Nanobody substitutions at the interface with a Ruficoccus DUF3253 protein

The target is a DUF3253 domain-containing protein from Ruficoccus, with the sequence: MDEAKMRRVIFGVTRERGESGTACPSDAARKISPYKWRALMPQIIGAARRMAADGEIVMVQNGQPVDPATAKGAFRLRLPPGKF

The starting nanobody, numbered sequentially along its chain, is: DVQLQESGGGLVQAGGSLRLSCAASGSISSLNLMGWWRQAPGKEREFVARILNGGSAHLADSVKGRFTISIDSAENTLALQMNRLKPEDTAVYYCFAMSSDVYWGQGTQVTVSS

Modelled complex:
Amino acid sequence: MDEAKMRRVIFGVTRERGESGTACPSDAARKISPYKWRALMPQIIGAARRMAADGEIVMVQNGQPVDPATAKGAFRLRLPPGKF
Amino acid sequence: DVQLQESGGGLVQAGGSLRLSCAASGSISSLNLMGWWRQAPGKEREFVARILNGGSAHLADSVKGRFTISIDSAENTLALQMNRLKPEDTAVYYCFAMSSDVYWGQGTQVTVSS
Repeated sequence: MDEAKMRRVIFGVTRERGESGTACPSDAARKISPYKWRALMPQIIGAARRMAADGEIVMVQNGQPVDPATAKGAFRLRLPPGKF
Repeated sequence: DVQLQESGGGLVQAGGSLRLSCAASGSISSLNLMGWWRQAPGKEREFVARILNGGSAHLADSVKGRFTISIDSAENTLALQMNRLKPEDTAVYYCFAMSSDVYWGQGTQVTVSS
């Protein structure tokens, strides 16, 4: 699947949650393929981690920003400060 | 309720250096992500750099190789070292921090003359 499309959808679902809200990576997968989203999850999670490493989005766990390079386990997504 | 206060701005000639600091009212170790934005007159604000507590940093392409972002836990400050400054770096620089909430400083003016 196209990286640029994944990034646009990931950013879009995250933005829909507002400045203080969070989105799950599955929100992006479901938007791309409502019936087969589970198969997309590895690609979506990978793209989200790359976006976080690039500063385009913030990975959060327990409501707190985490480092995409070292964080393990499930995560949610939030807008970076200044990206409304 | 965290307050951020920038310092170190000023007037400098092109090719010069400045070091900006951002002091936090609480322990900086409780702030998971910190960084800098800037805004020049008549332009949209521009991302400069961010650092995650614990080490990872990301800088905008326009400042890579010239600027360095760091956290000084002993001084409880975020720093931005700005080298080889250009007139295009002229802007108000804003410190920000993020935990569960987002905090912004008031800004410090950096002016780079040719």

All structures, and every gain, loss or lack of effect described here, are estimated by computation rather than measured.

1. The first mutant carries N32Y in the binder's CDR1, where asparagine lies against target P65 and hydrogen-bonds to its backbone. It ranks far worse than the starting design, which remains the working design. The mutant cannot be placed reliably on the target, so its contacts are unknown. A bulky ring probably cannot reproduce the small amide's close approach to the backbone.

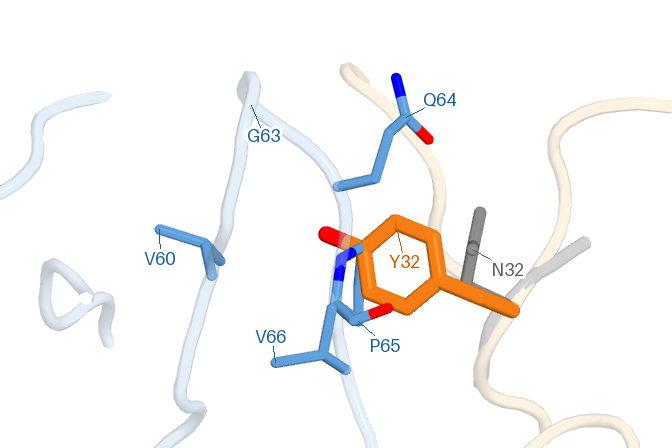
N32Y overlaid on the earlier design's pose near target Q64, P65 and V66, with the old side chain gray, the new one orange and target residues blue. The close-ups each come from a single predicted structure, whose polar contacts are dashed; a bond that most other predictions lack is treated as absent in the text.

2. N32V replaces the same asparagine, together with S100T in CDR3, where the serine's backbone hydrogen-bonds to target R78. The modelled interface deteriorates. T100 keeps its bond and V32 still touches target P65, but the hydrogen bond to P65 disappears and binder L33 loses target V58. Valine's lack of a polar group is a plausible cause, although the substitutions are not separated.

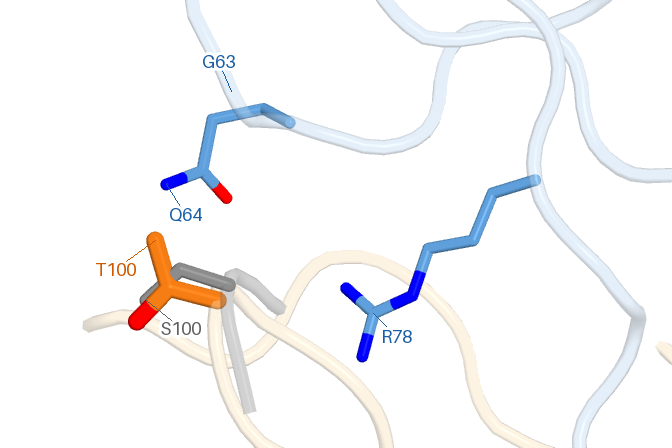
S100T with target G63, Q64 and R78.

3. S100N alone changes the serine bonded to target R78. Predicted binding is essentially unchanged, and the substitution is not retained. The bond persists, as expected for one made by the binder's main chain, and the amide adds no contact.

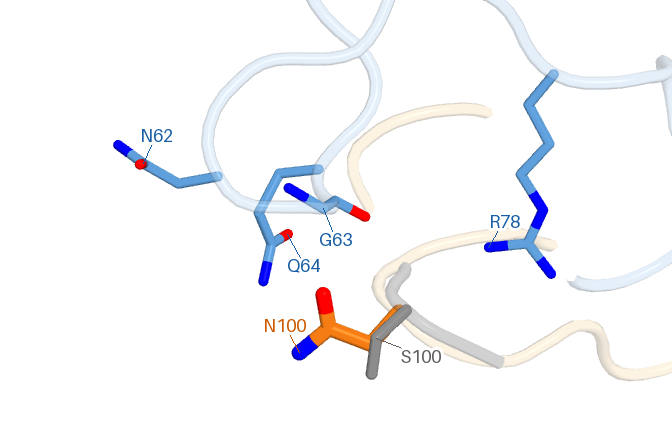
S100N with target N62, G63, Q64 and R78.

4. H58K alters a CDR2 histidine that rests against target D54 and hydrogen-bonds to its backbone. This mutant ranks better and becomes the working design. Lysine still touches D54 but loses the hydrogen bond, so the contacts alone do not explain the gain. A positive charge near the aspartate may be favorable.

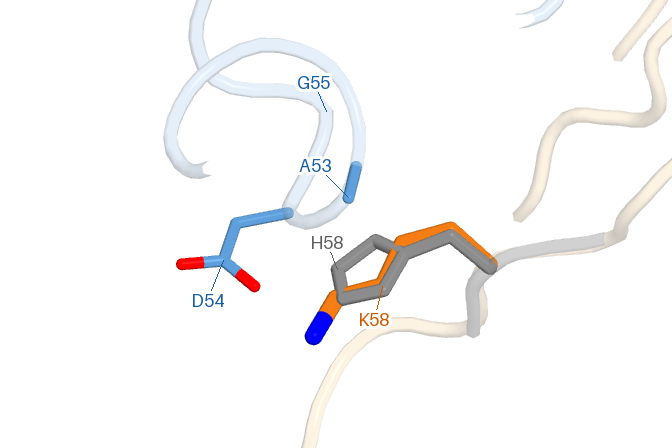
H58K with target A53, D54 and G55.

5. L33N changes a CDR1 leucine in contact with target V58 and P65, while S100Q changes the residue bonded to target R78. The pair is predicted to destabilize the complex severely and is discarded. No dependable binding geometry emerges. Since position 100 tolerates the similar asparagine, suspicion falls on placing a polar group at 33, against two nonpolar side chains.

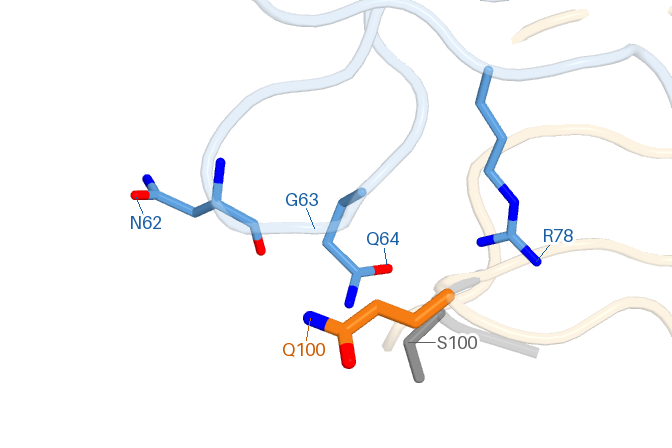
S100Q overlaid on the earlier design's pose near target N62, G63, Q64 and R78.

6. F96L and V102P replace two CDR3 residues that both touch target P81. Together they are expected to hurt greatly, and the working design stands. The mutant's position on the target is too uncertain to assign contacts. Leucine removes an aromatic face suited to a proline ring, and the introduced proline may distort CDR3; either could be responsible.

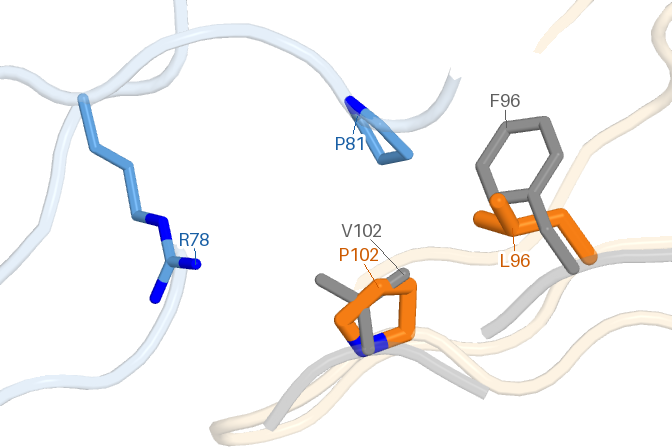
F96L and V102P with target R78 and P81.

7. L52F enlarges a CDR2 leucine that, in the working design, contacts target D67. It comes with S99T, at a CDR3 position that only grazes target G63, Q64, P65 and R78. The modelled interface improves, and both are carried forward. F52 spans target P65, V66, D67 and P68, whereas T99 remains marginal. Broader coverage of this proline-containing loop is the likelier explanation, though neither substitution is tested alone.

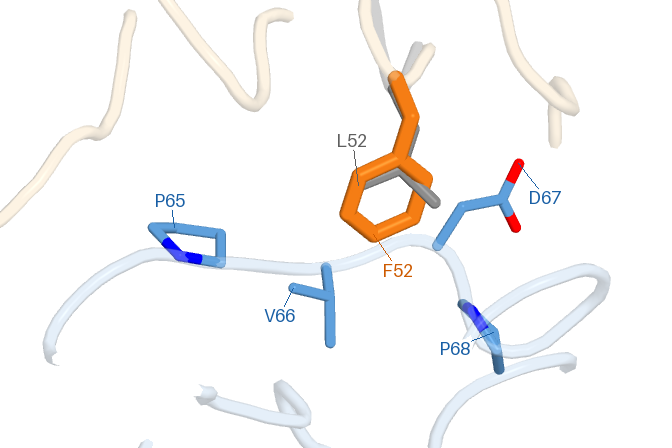
L52F with target P65, V66, D67 and P68.

8. S56Q alters a CDR2 serine that hydrogen-bonds to target D67 through both side chain and backbone, and F96Y adds a hydroxyl to the ring beside target P81. The mutant ranks worse. Y96 still meets P81, but Q56 keeps only the backbone bond, and binder N32 loses its bond to target P65. Glutamine may be too long to replace the serine hydroxyl, although tyrosine could share the blame.

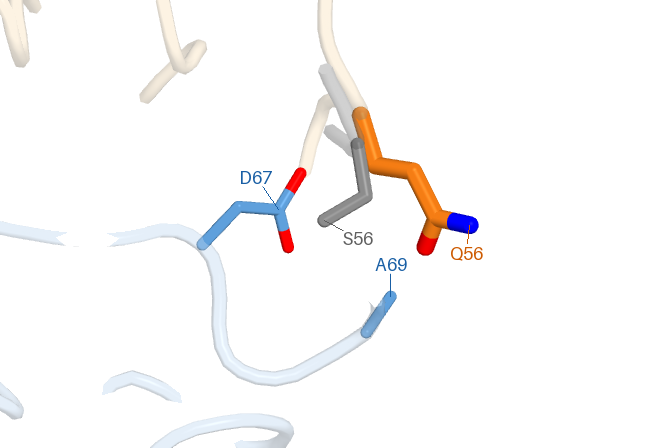
S56Q with target D67 and A69.

9. L33W replaces the leucine against target V58 and P65, and F96M the phenylalanine against target P81. The combination is predicted to diminish binding sharply. W33 keeps both partners and also reaches P81, M96 still touches P81, and binder framework residue W37 loses target G82. Crowding by tryptophan or loss of the ring at 96 may outweigh the added contact.

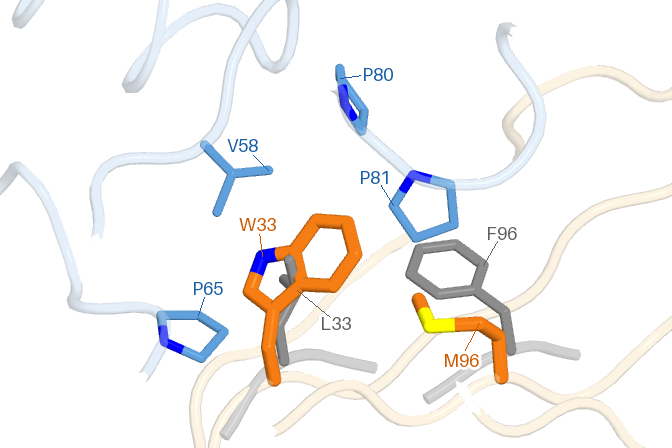
L33W and F96M with target V58, P65, P80 and P81.

10. L33Q changes that leucine again, alongside S100A at the residue bonded to target R78. These substitutions are expected to hurt and are dropped. A100 preserves the backbone bond, but Q33 only brushes target V58 and P65. The weakened packing suggests that this nonpolar patch is poorly served by an amide.

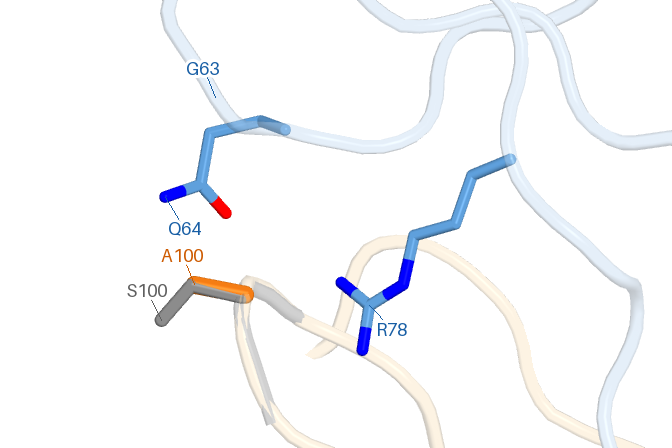
S100A with target G63, Q64 and R78.

11. R50T shortens a CDR2 arginine that hydrogen-bonds to the backbone of target A52 and A53, while V102F enlarges the valine beside target P81. The modelled interface deteriorates markedly. F102 reaches target R78, P81 and F84, but T50 makes no lasting contact, and binder W37 loses its hydrogen bond to the P81 backbone. Loss of arginine's reach may be the cost, or the new ring may disturb the target's terminal loop.

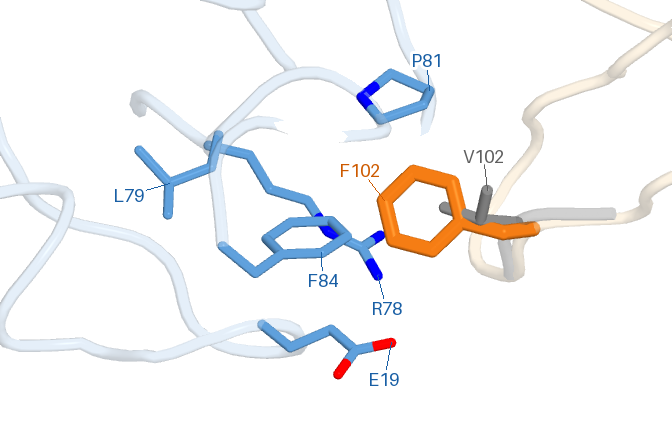
V102F with target R78, L79, P81 and F84.

12. L31F changes a CDR1 leucine with no persistent target contact, and S100L changes the serine bonded to target R78. The pair is predicted to stabilize the complex and joins the working design. F31 makes no regular contact either, while L100 keeps the backbone bond and adds packing against target V60 and G63. Binder L33, W37 and F47 now meet target F84, although W37 loses its bond to target P81 and binder R50 its bonds to target A52 and A53. The new nonpolar contacts probably account for the gain, but an indirect effect of F31 cannot be excluded.

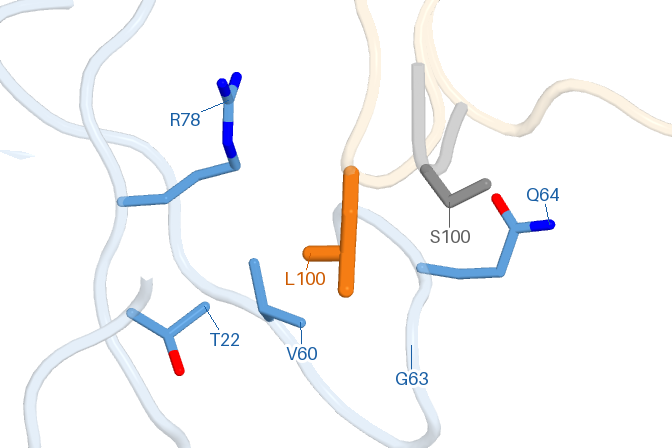
S100L with target T22, V60, G63, Q64 and R78.

13. S30H replaces a CDR1 serine whose backbone hydrogen-bonds to target Q64, and V102Q the valine against target P81. This mutant ranks much worse. H30 disengages, while Q102 still touches P81. Binder N32 loses its bond to target P65, and binder L33 and W37 lose target F84. New contacts with target P81, G82 and K83 apparently do not compensate, and either substitution could drive the shift.

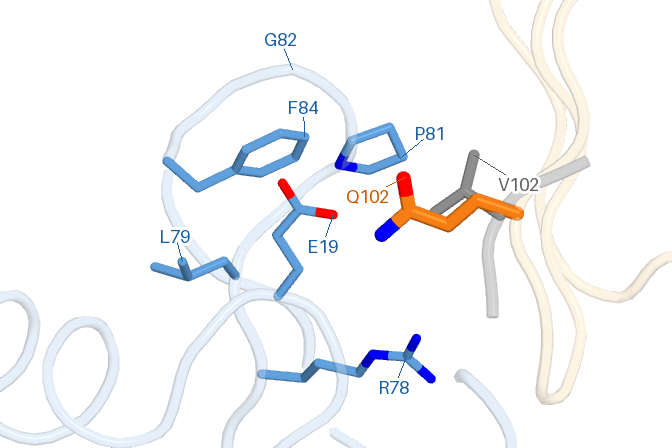
V102Q with target R78, L79, P81, G82 and F84.

14. M98T shortens a CDR3 methionine that touches target V58, P65 and R78. On its own, it is predicted to diminish binding greatly. Threonine only skims target P65 and P81. Despite a few gains elsewhere, binder N32 again loses its hydrogen bond, and binder L33 and W37 lose target F84. The long, flexible methionine seems to fill a central space that a short, branched side chain cannot.

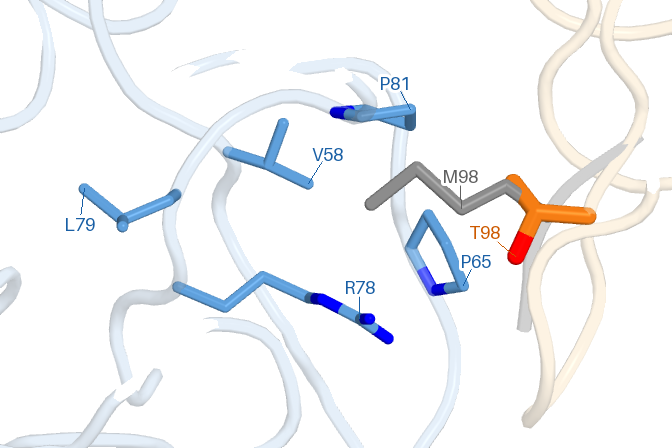
M98T with target V58, P65, R78, L79 and P81.

15. A57T changes a CDR2 alanine without a stable target contact, and D101E a CDR3 aspartate that lightly touches target S20. The mutant ranks about level with the working design and is not adopted. Neither new residue engages further, and binder S56 loses its backbone bond to target D67. Both positions appear peripheral enough to tolerate these modest changes.

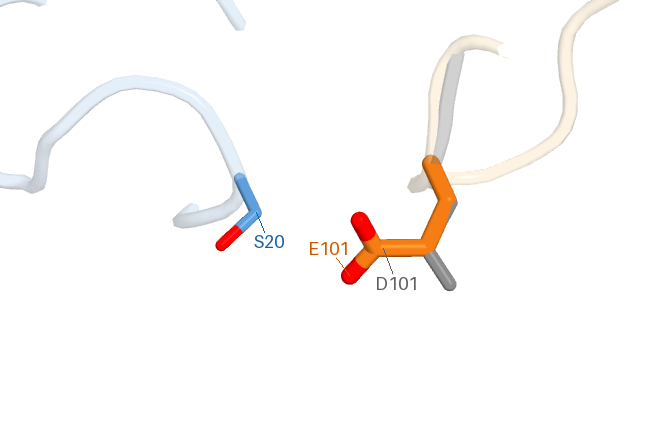
D101E with target S20.

16. R50K conserves the charge of the arginine that now lies against target F84. It is predicted to destabilize the complex strongly. Lysine makes only glancing contact with target A52, G55 and I57. Binder L33 and F47 lose target F84, and binder K58 loses a hydrogen bond to its backbone. Charge alone appears insufficient; arginine's flat guanidinium group may help hold the aromatic ring in place.

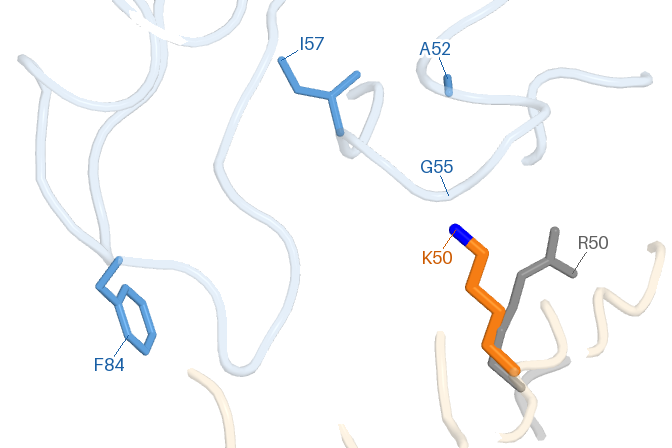
R50K with target A52, G55, I57 and F84.

17. N32H replaces the asparagine that touches target Q64 and P65 and bonds to the P65 backbone, while L33F replaces the leucine against target P65 and F84. The modelled interface deteriorates substantially. H32 bonds to Q64 instead of P65, and F33 contacts target V58, P65 and P81. Although other contacts form, binder positions 33, 37, 47 and 50 all lose F84. The two larger rings may displace it, but their separate effects are unknown.

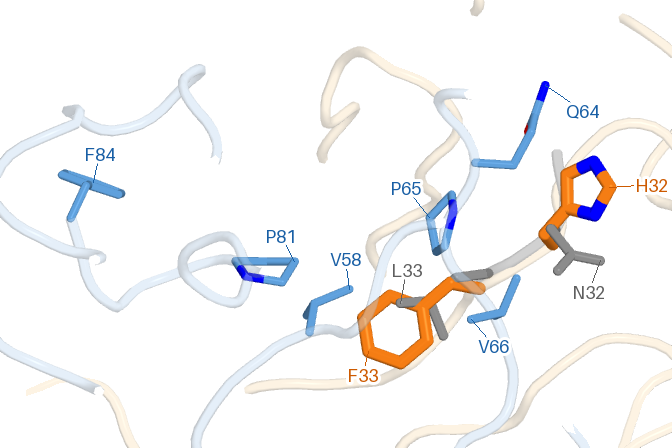
N32H and L33F with target V58, Q64, P65, P81 and F84.

The best design overall is the mutant of paragraph 12, which carries L31F, L52F, H58K, S99T and S100L. It ranks far better than the starting nanobody, and its interface is predicted with confidence. Its sequence is: DVQLQESGGGLVQAGGSLRLSCAASGSISSFNLMGWWRQAPGKEREFVARIFNGGSAKLADSVKGRFTISIDSAENTLALQMNRLKPEDTAVYYCFAMTLDVYWGQGTQVTVSS

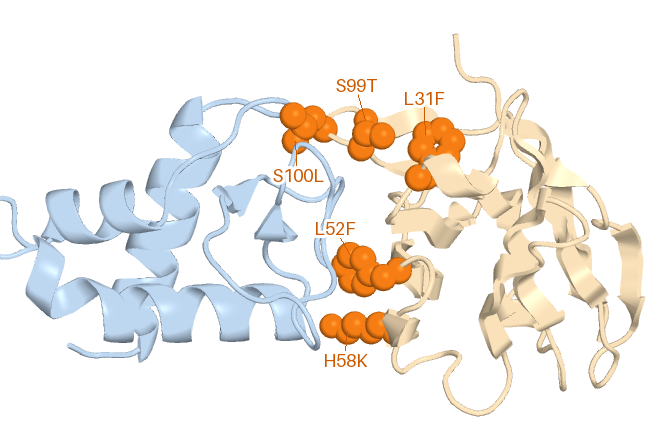
The final complex, with the target pale blue, the binder pale orange and side chains that differ from the start shown as orange spheres.

The predictions favor a binder that covers the target's nonpolar surfaces and anchors them with a few well-placed hydrogen bonds. Around target V58, V60, P65 and R78, they favor aliphatic side chains: methionine at binder position 98 and leucine at 33 and 100, with the backbone of 100 bonded to R78. Along the target loop from Q64 to P68, they favor a broad aromatic ring at binder position 52 and small polar residues at 30, 32 and 56, bonded to Q64, P65 and D67 respectively.

At the target's C-terminal end, P81 is met by binder W37, F96, V102 and W104, and F84 by binder L33, W37, F47, R50, K58 and F96. Arginine is preferred at binder position 50, and lysine over histidine at 58, near target D54.

The clearest changes to avoid, each predicted to be very damaging alone, are tyrosine at binder position 32, lysine at 50 and threonine at 98. Paired substitutions also argue, less directly, against polar or aromatic residues at 33, glutamine at 56, histidine at 30, and the replacements tried for F96 and V102.